# Side-chain swaps in a minibinder against a Myroides esterase

The target is an esterase from Myroides, an enzyme that hydrolyzes ester bonds. The binding site combines a helical surface with the chain's N-terminus and a nearby loop.

Target sequence: MKDLFLLYIHGYGSNRESRKFFNLKESLPDFPAAVFEWDEHTDFELLLKTAIEQTNEIEQIVLVGDSTGANIAYQIRETRKSLGLSTILVLTSPLLDYDKRLNTELQFAENLQNSLMKINKVEDALVILAKEDEAIDFSQFDVKQDAPNSTVIYVEDNHRLEGFMNYVGYIIGYIVNKSVRPQ

Starting binder, 66 residues: MKKVFIYQDGKWREVPQKKWASELIDFLDNFEPEEIEVDDETENGKQKITVRREGEDEPLYIVLIK

Here is the predicted structure of the unmutated complex.
Amino acid sequence: MKDLFLLYIHGYGSNRESRKFFNLKESLPDFPAAVFEWDEHTDFELLLKTAIEQTNEIEQIVLVGDSTGANIAYQIRETRKSLGLSTILVLTSPLLDYDKRLNTELQFAENLQNSLMKINKVEDALVILAKEDEAIDFSQFDVKQDAPNSTVIYVEDNHRLEGFMNYVGYIIGYIVNKSVRPQ
Amino acid sequence: MKKVFIYQDGKWREVPQKKWASELIDFLDNFEPEEIEVDDETENGKQKITVRREGEDEPLYIVLIK
């Protein structure tokens, strides 16, 4: 358990001072943890490569991605899987499909848009969804079809997950359960 | 604001929200993964994490989050 490494990937407009990251770190003080800081001008191909280089010697990591950062986290997990490495994946208010954004007037920089994957299925992950999400349209999200072998939890909250400290228990329980059964 | 309770050695105690995860992880570090089973259940917004020896029904450790 103490040998796990937690990598946090914040959402659009956030940084290393993410409230959600501090909530996690405060609850898991013994876990080595880092934040992948980025902005919309970041070289995302290099970011993904760096994430793999920093973690490829670690057989199992915890990867928590929020909103736009969840898209990046999914991509890191898929690359690690192709290398035979294990990832405990947690996605919060995830931007799985750029076209599901509700504010169509806000355009991301072209390099960010081009770096985002259209994720049709999220398998083998914890997914936390806000029932009152005002930023991403989850009305068509079907757990059986879109999240196979995943744990999906709906919370009474908005996109920012203002009550995030109340959901850290779900994240910890998932990590503990997956770490005991590493397959 | 949720309250957290830990069952261990036949007793329940309340644990601060910031400390329970570390206590659970420290407890789990006493075992090889093959020796234990962990169940994580959520019902009506309440969460129960139960640790048992492999193949046994009697719990060694429970975290209850209300």

The binder lays its helix and strands against target residues M165 to V180, while the helix also reaches the target's M1, K2 and E26. All structures and outcomes here are model predictions, untested by experiment. Each mutant is built on the working design, the best so far, and compared with it. Swaps always refer to binder residues.

## K2→V, K18→R and L24→R

True or false: this mutant would outperform the working design in binding. False, it is predicted to do far worse.

In the working design, loop residue K2 hydrogen-bonds to the backbone of target N166. In the binder's helix, K18 forms a salt bridge with target E26 and L24 grazes target V176. The mutant has no reliable modelled placement. Valine cannot make lysine's side-chain bond, and R24 puts charge beside a nonpolar residue, so either could contribute.

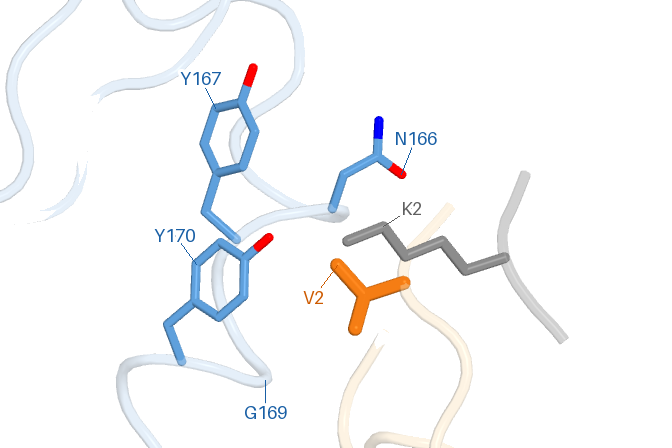
K2→V near target N166 and Y170, with the old side chain gray, the new one orange and target residues blue. Only one of the repeated predictions is pictured each time, with dashes for its possible hydrogen bonds; a bond that most other predictions lack is treated as absent in the text.

## K2→R and I25→D

Will these swaps let the binder engage the target more strongly? No, the prediction is much weaker binding.

No dependable complex emerges. Arginine could still donate a hydrogen bond as K2 does. Helix residue I25 rests against target M1, and putting a carboxylate against that greasy side chain seems the likelier problem.

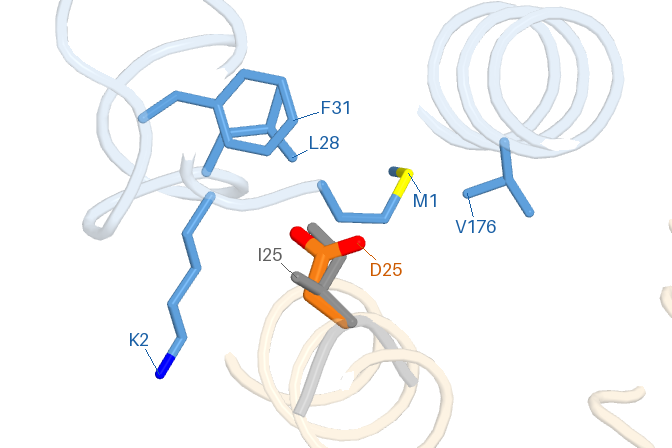
I25→D near target M1 and F31, with the mutant overlaid on the earlier pose.

## Q17→A, D26→L and P33→L

Do these swaps improve binding? No, they make predicted binding far worse.

In the helix, Q17 brushes target M165 and N166, and D26 forms a salt bridge with target K2. Loop residue P33 lies against target V180. The mutant gives up a charge pair and a rigid proline together, and its placement is too uncertain to apportion blame.

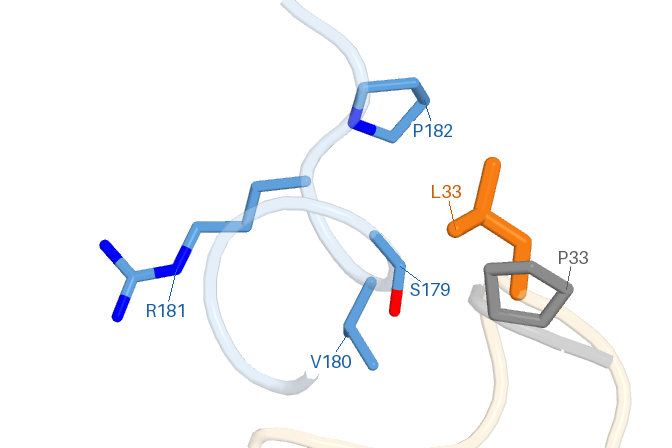
P33→L near target V180 and R181, with the mutant overlaid on the earlier pose.

## D29→E

Is this mutant worse at binding than the working design? No, the two are predicted to be equivalent.

Helix residue D29 sits against target K2. The longer glutamate keeps that contact and adds hydrogen bonds to the backbone of target M1 and K2. Bonds at a flexible chain end may do little more than replace bonds to water. D29 stays.

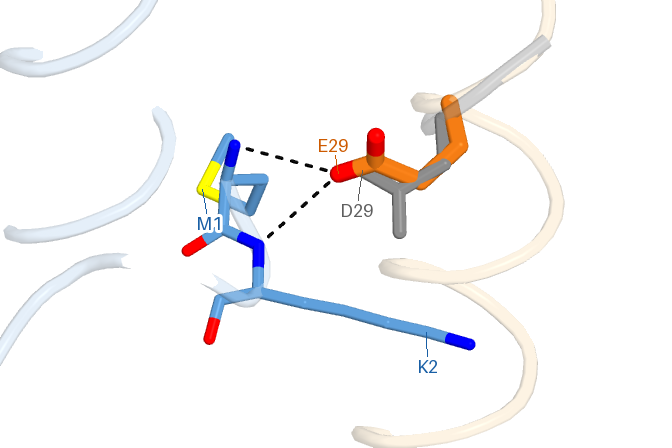
D29→E beside target M1 and K2.

## W20→F and A21→D

True or false: this mutant would bind better than the working design. False, it is expected to bind far worse.

Helix residues W20 and A21 both touch target I172, and W20 also covers target G169. The mutant finds no trustworthy position. Phenylalanine remains aromatic, whereas aspartate brings charge to a nonpolar patch, making it the stronger suspect.

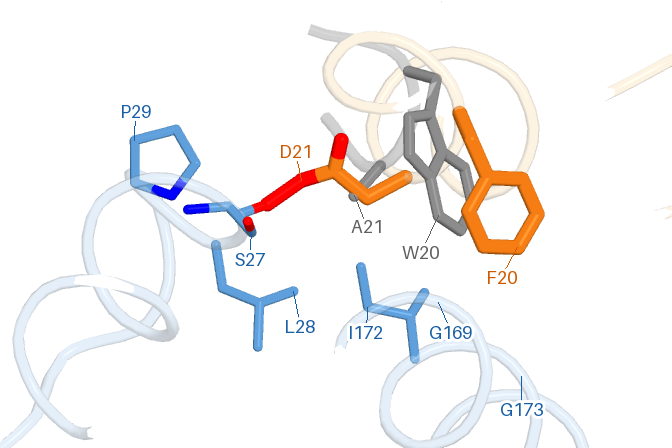
W20→F and A21→D near target G169 and I172.

## A21→P, S22→G and V38→A

Will these swaps strengthen the binder's hold? No, the modelled hold is far weaker.

A21 meets target I172, and S22 skims target S27 and P29. Strand residue V38 nestles against target V176 and V180, while its backbone hydrogen-bonds to target N177. The mutant cannot be placed reliably. Proline and glycine can destabilize a helix, and alanine fills less space than valine, so several causes are plausible.

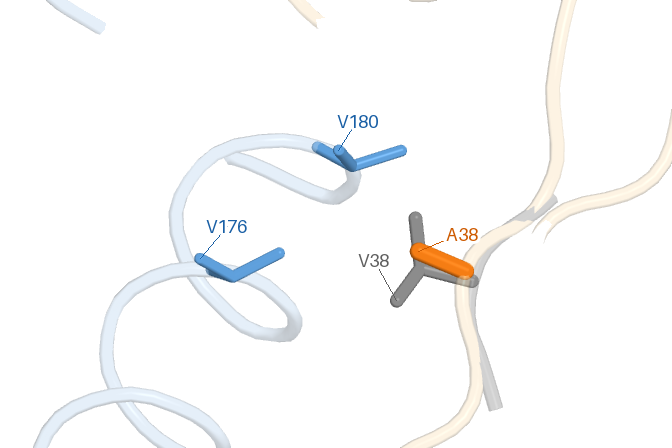
V38→A near target V176 and V180, with the mutant overlaid on the earlier pose.

## D29→K

Does this swap improve binding? Yes, according to the prediction.

Position 29 trades its contact with target K2 for a salt bridge with target D3. Reaching this acidic partner probably explains the gain, which the longer acid did not deliver. K29 enters the working design.

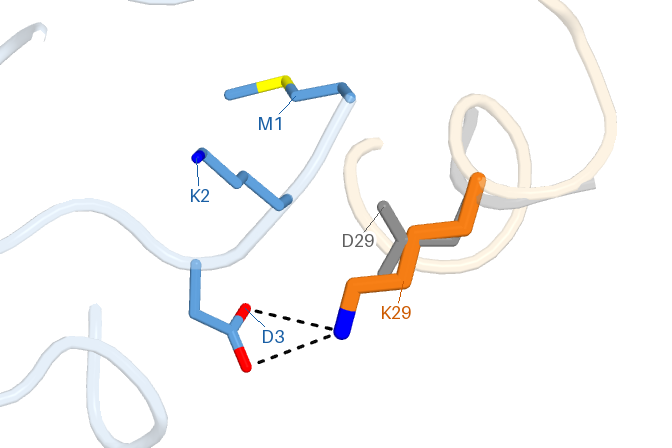
D29→K beside target M1, K2 and D3.

## Q17→M, L28→Y and D40→S

Is this mutant a poorer binder than the working design? Yes, it is predicted to be far poorer.

Q17 now hydrogen-bonds to the backbone of target M165, helix residue L28 fits against target M1 and V176, and strand residue D40 lies over target G173. No convincing complex forms with the mutant. Methionine cannot make glutamine's bond, tyrosine may crowd leucine's space, and serine covers less surface.

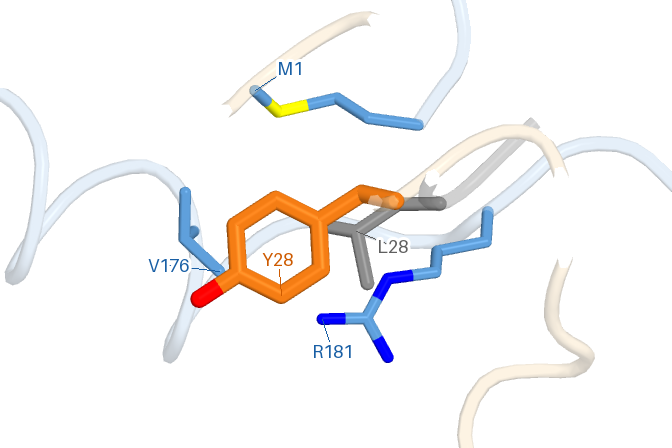
L28→Y near target M1, V176 and R181.

## W20→F and E54→S

True or false: this mutant would outperform the working design. True, its predicted binding is far better.

F20 covers target G169 and I172 as tryptophan does, while loop position 54 has no lasting target contact before or after. Elsewhere, binder Q17 gains a hydrogen bond to target N166, binder I49 settles against target G173, and binder K2 now bonds to N166 through its own backbone.

The smaller ring may let the binder seat better, though neither swap is isolated. Both are kept. The result also points toward A21→D as the earlier partner that spoiled W20→F.

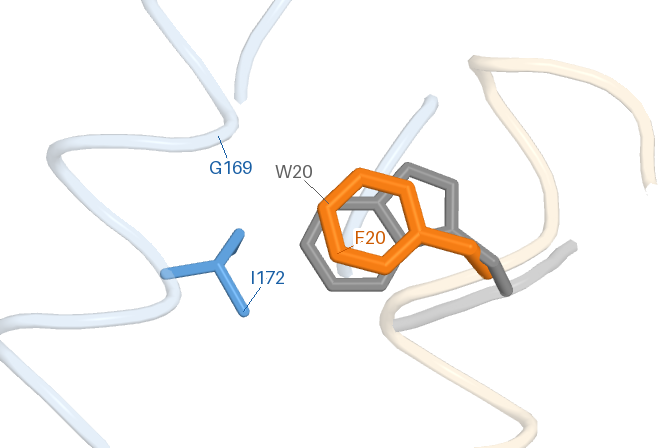
W20→F against target G169 and I172.

## M1→L, S22→V and L28→I

Will these swaps make the binder engage more strongly? No, less strongly in the model.

Binder position 1 stays peripheral, V22 makes fuller contact with target P29, and I28 keeps leucine's partners, target M1 and V176. Binder D40 gains a bond to the backbone of target Y174, but binder K2 loses its bond to target N166 and Q17 stops nestling against target M165. These mixed changes identify no clear cause.

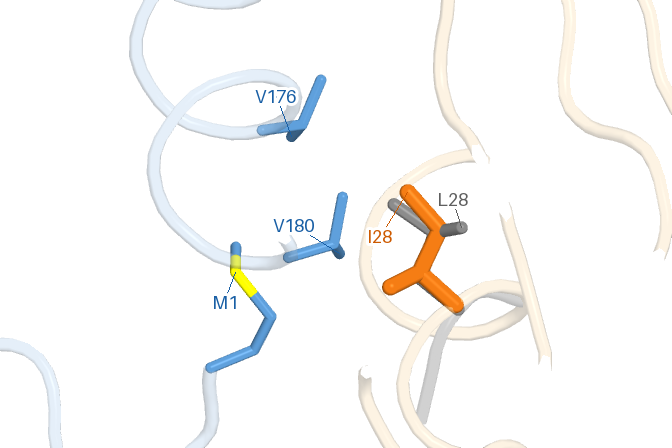
L28→I near target M1, V176 and V180.

## K29→L, G45→D and I49→M

Do these swaps help binding? No, computed binding becomes far worse.

L29 touches target K2 but gives up the salt bridge with D3. Loop position 45 still only grazes target Y170, and strand residue M49 sits more loosely over target G173 than isoleucine does. Binder L24 also loses target V176, and V38 loses target N177 and V180. The lost charge pair and looser packing probably both matter.

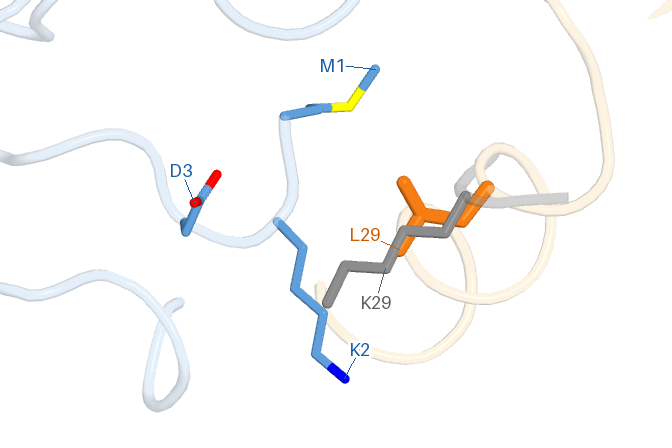
K29→L near target M1, K2 and D3.

## A21→G, I25→V and T42→I

Is this mutant worse at binding than the working design? No, it is predicted to be better.

G21 only skims target S27, L28 and I172. V25 keeps isoleucine's contacts with target M1 and F31, and strand residue I42 replaces threonine against target Y170. Binder S22 now meets target P29, and binder L28 gains a backbone-to-backbone bond with target M1, although binder K2 loses its bond to target N166.

Smaller side chains may let the helix approach more closely, and isoleucine offers the tyrosine ring a more hydrophobic partner. The three swaps share the credit and are all kept.

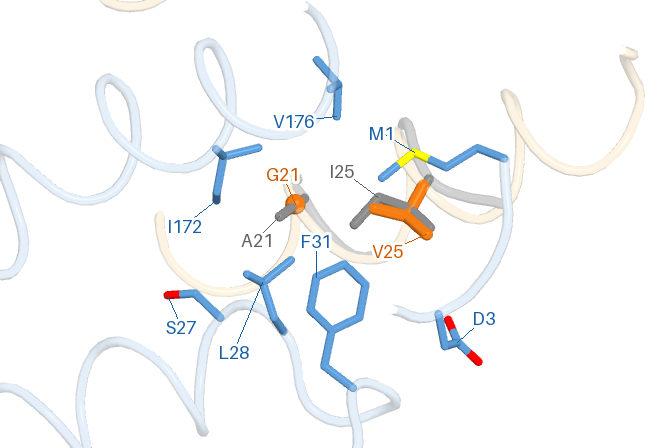
A21→G and I25→V near target M1, L28, F31 and I172.

## K29→E

True or false: this mutant would beat the working design. False, it is predicted to fall far behind.

The salt bridge with target D3 disappears, E29 finds no lasting partner, and the binder shifts. Binder S22 loses target P29, V25 loses target F31, and L28 loses its backbone bond to target M1. Glutamate only matched aspartate earlier, so both results suggest that lysine supplies an anchor the acids lack.

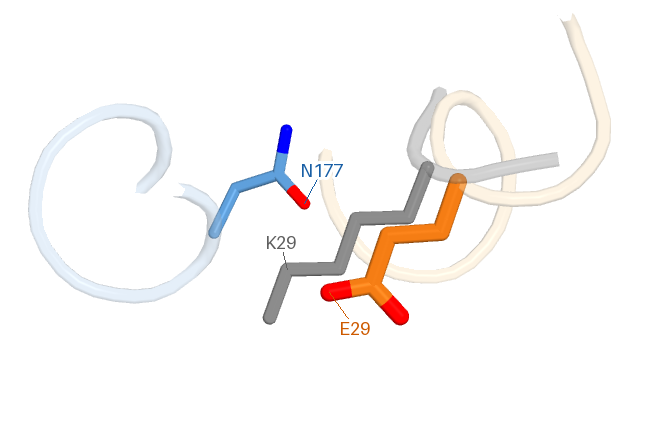
K29→E with target N177 drawn, and the old binder overlaid on the new pose.

## K18→R and D39→T

Will these swaps tighten binding? No, the predicted strength is about the same.

Arginine preserves lysine's salt bridge with target E26. Strand position 39 goes from no steady contact to a glancing one with target N177. Neither swap is kept. Arginine's apparent fit here suggests that K2→V or L24→R caused the first mutant's decline.

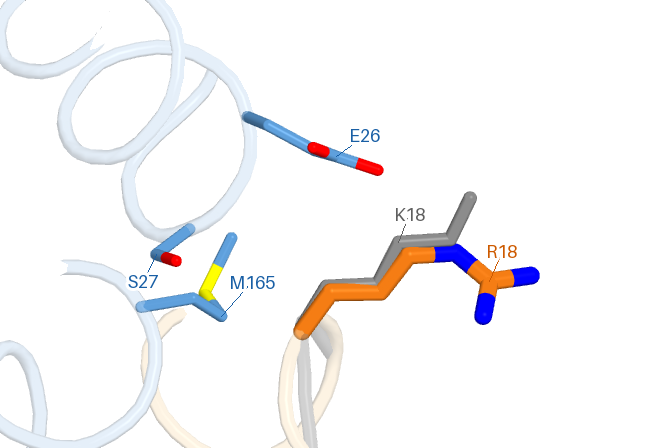
K18→R near target E26, S27 and M165.

## D40→Y and G45→A

Do these swaps improve binding? No, they are predicted to make it far worse.

Y40 extends aspartate's contact with target G173 to Y174 and N177, and hydrogen-bonds to the backbone of target Y170. A45 remains peripheral. Other contacts appear too, but binder K2 loses a hydrogen bond to target Y170 and V25 loses target F31. The large ring may disturb the seating, or the loop may need glycine's flexibility.

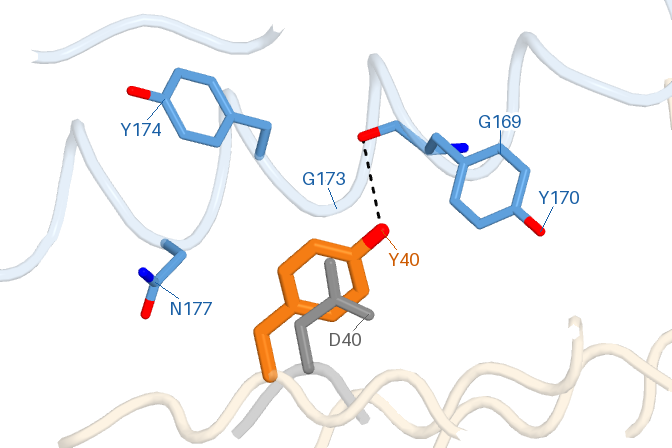
D40→Y among target Y170, G173, Y174 and N177.

## D40→S

Is this mutant worse at binding than the working design? Yes, far worse in the prediction.

With serine replacing aspartate over target G173, the binder has no dependable placement. That modest contact does not explain so large a loss, but the swap stands alone, so position 40 is clearly sensitive in the model. It may also account for the earlier triple mutant containing D40→S.

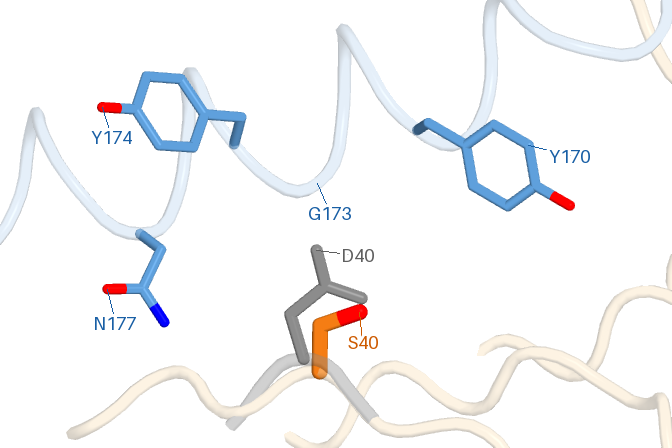
D40→S near target G173, Y174 and N177, with the mutant overlaid on the earlier pose.

## The resulting design

The best design carries W20→F, A21→G, I25→V, D29→K, T42→I and E54→S. It has a confidently modelled interface and is predicted to bind far better than the start.

Its sequence: MKKVFIYQDGKWREVPQKKFGSELVDFLKNFEPEEIEVDDEIENGKQKITVRRSGEDEPLYIVLIK

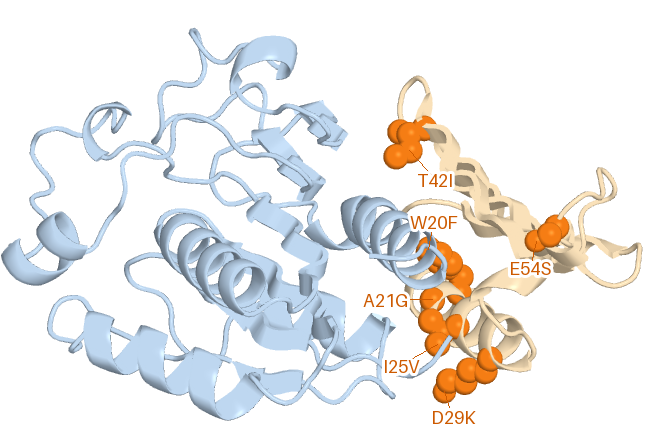
The final complex, with the target pale blue, the binder pale orange and side chains that differ from the start as orange spheres.

## What this target wants

The predictions favor compact nonpolar side chains along the target's helical surface: binder F20 over G169 and I172, L24 and L28 against V176, P33 and V38 against V180, I42 against Y170, and I49 over G173. Small residues at binder positions 21 and 25 appear to suit the patch around target I172, M1 and F31, though much of this evidence comes from combined swaps.

Around that core, they favor lysine at binder position 29 for target D3, and lysine or arginine at 18 for target E26. Binder K2, Q17 and Q47 supply hydrogen bonds along target M165 to Y170, and position 40 is best left as aspartate.

The clearest things to avoid are an acid in place of K29 and serine at 40. More tentatively, the predictions disfavor charge at 21, 24 or 25, proline at 21, and bulky rings at 28 or 40. Added contacts do not guarantee better predicted binding, especially when existing ones are lost.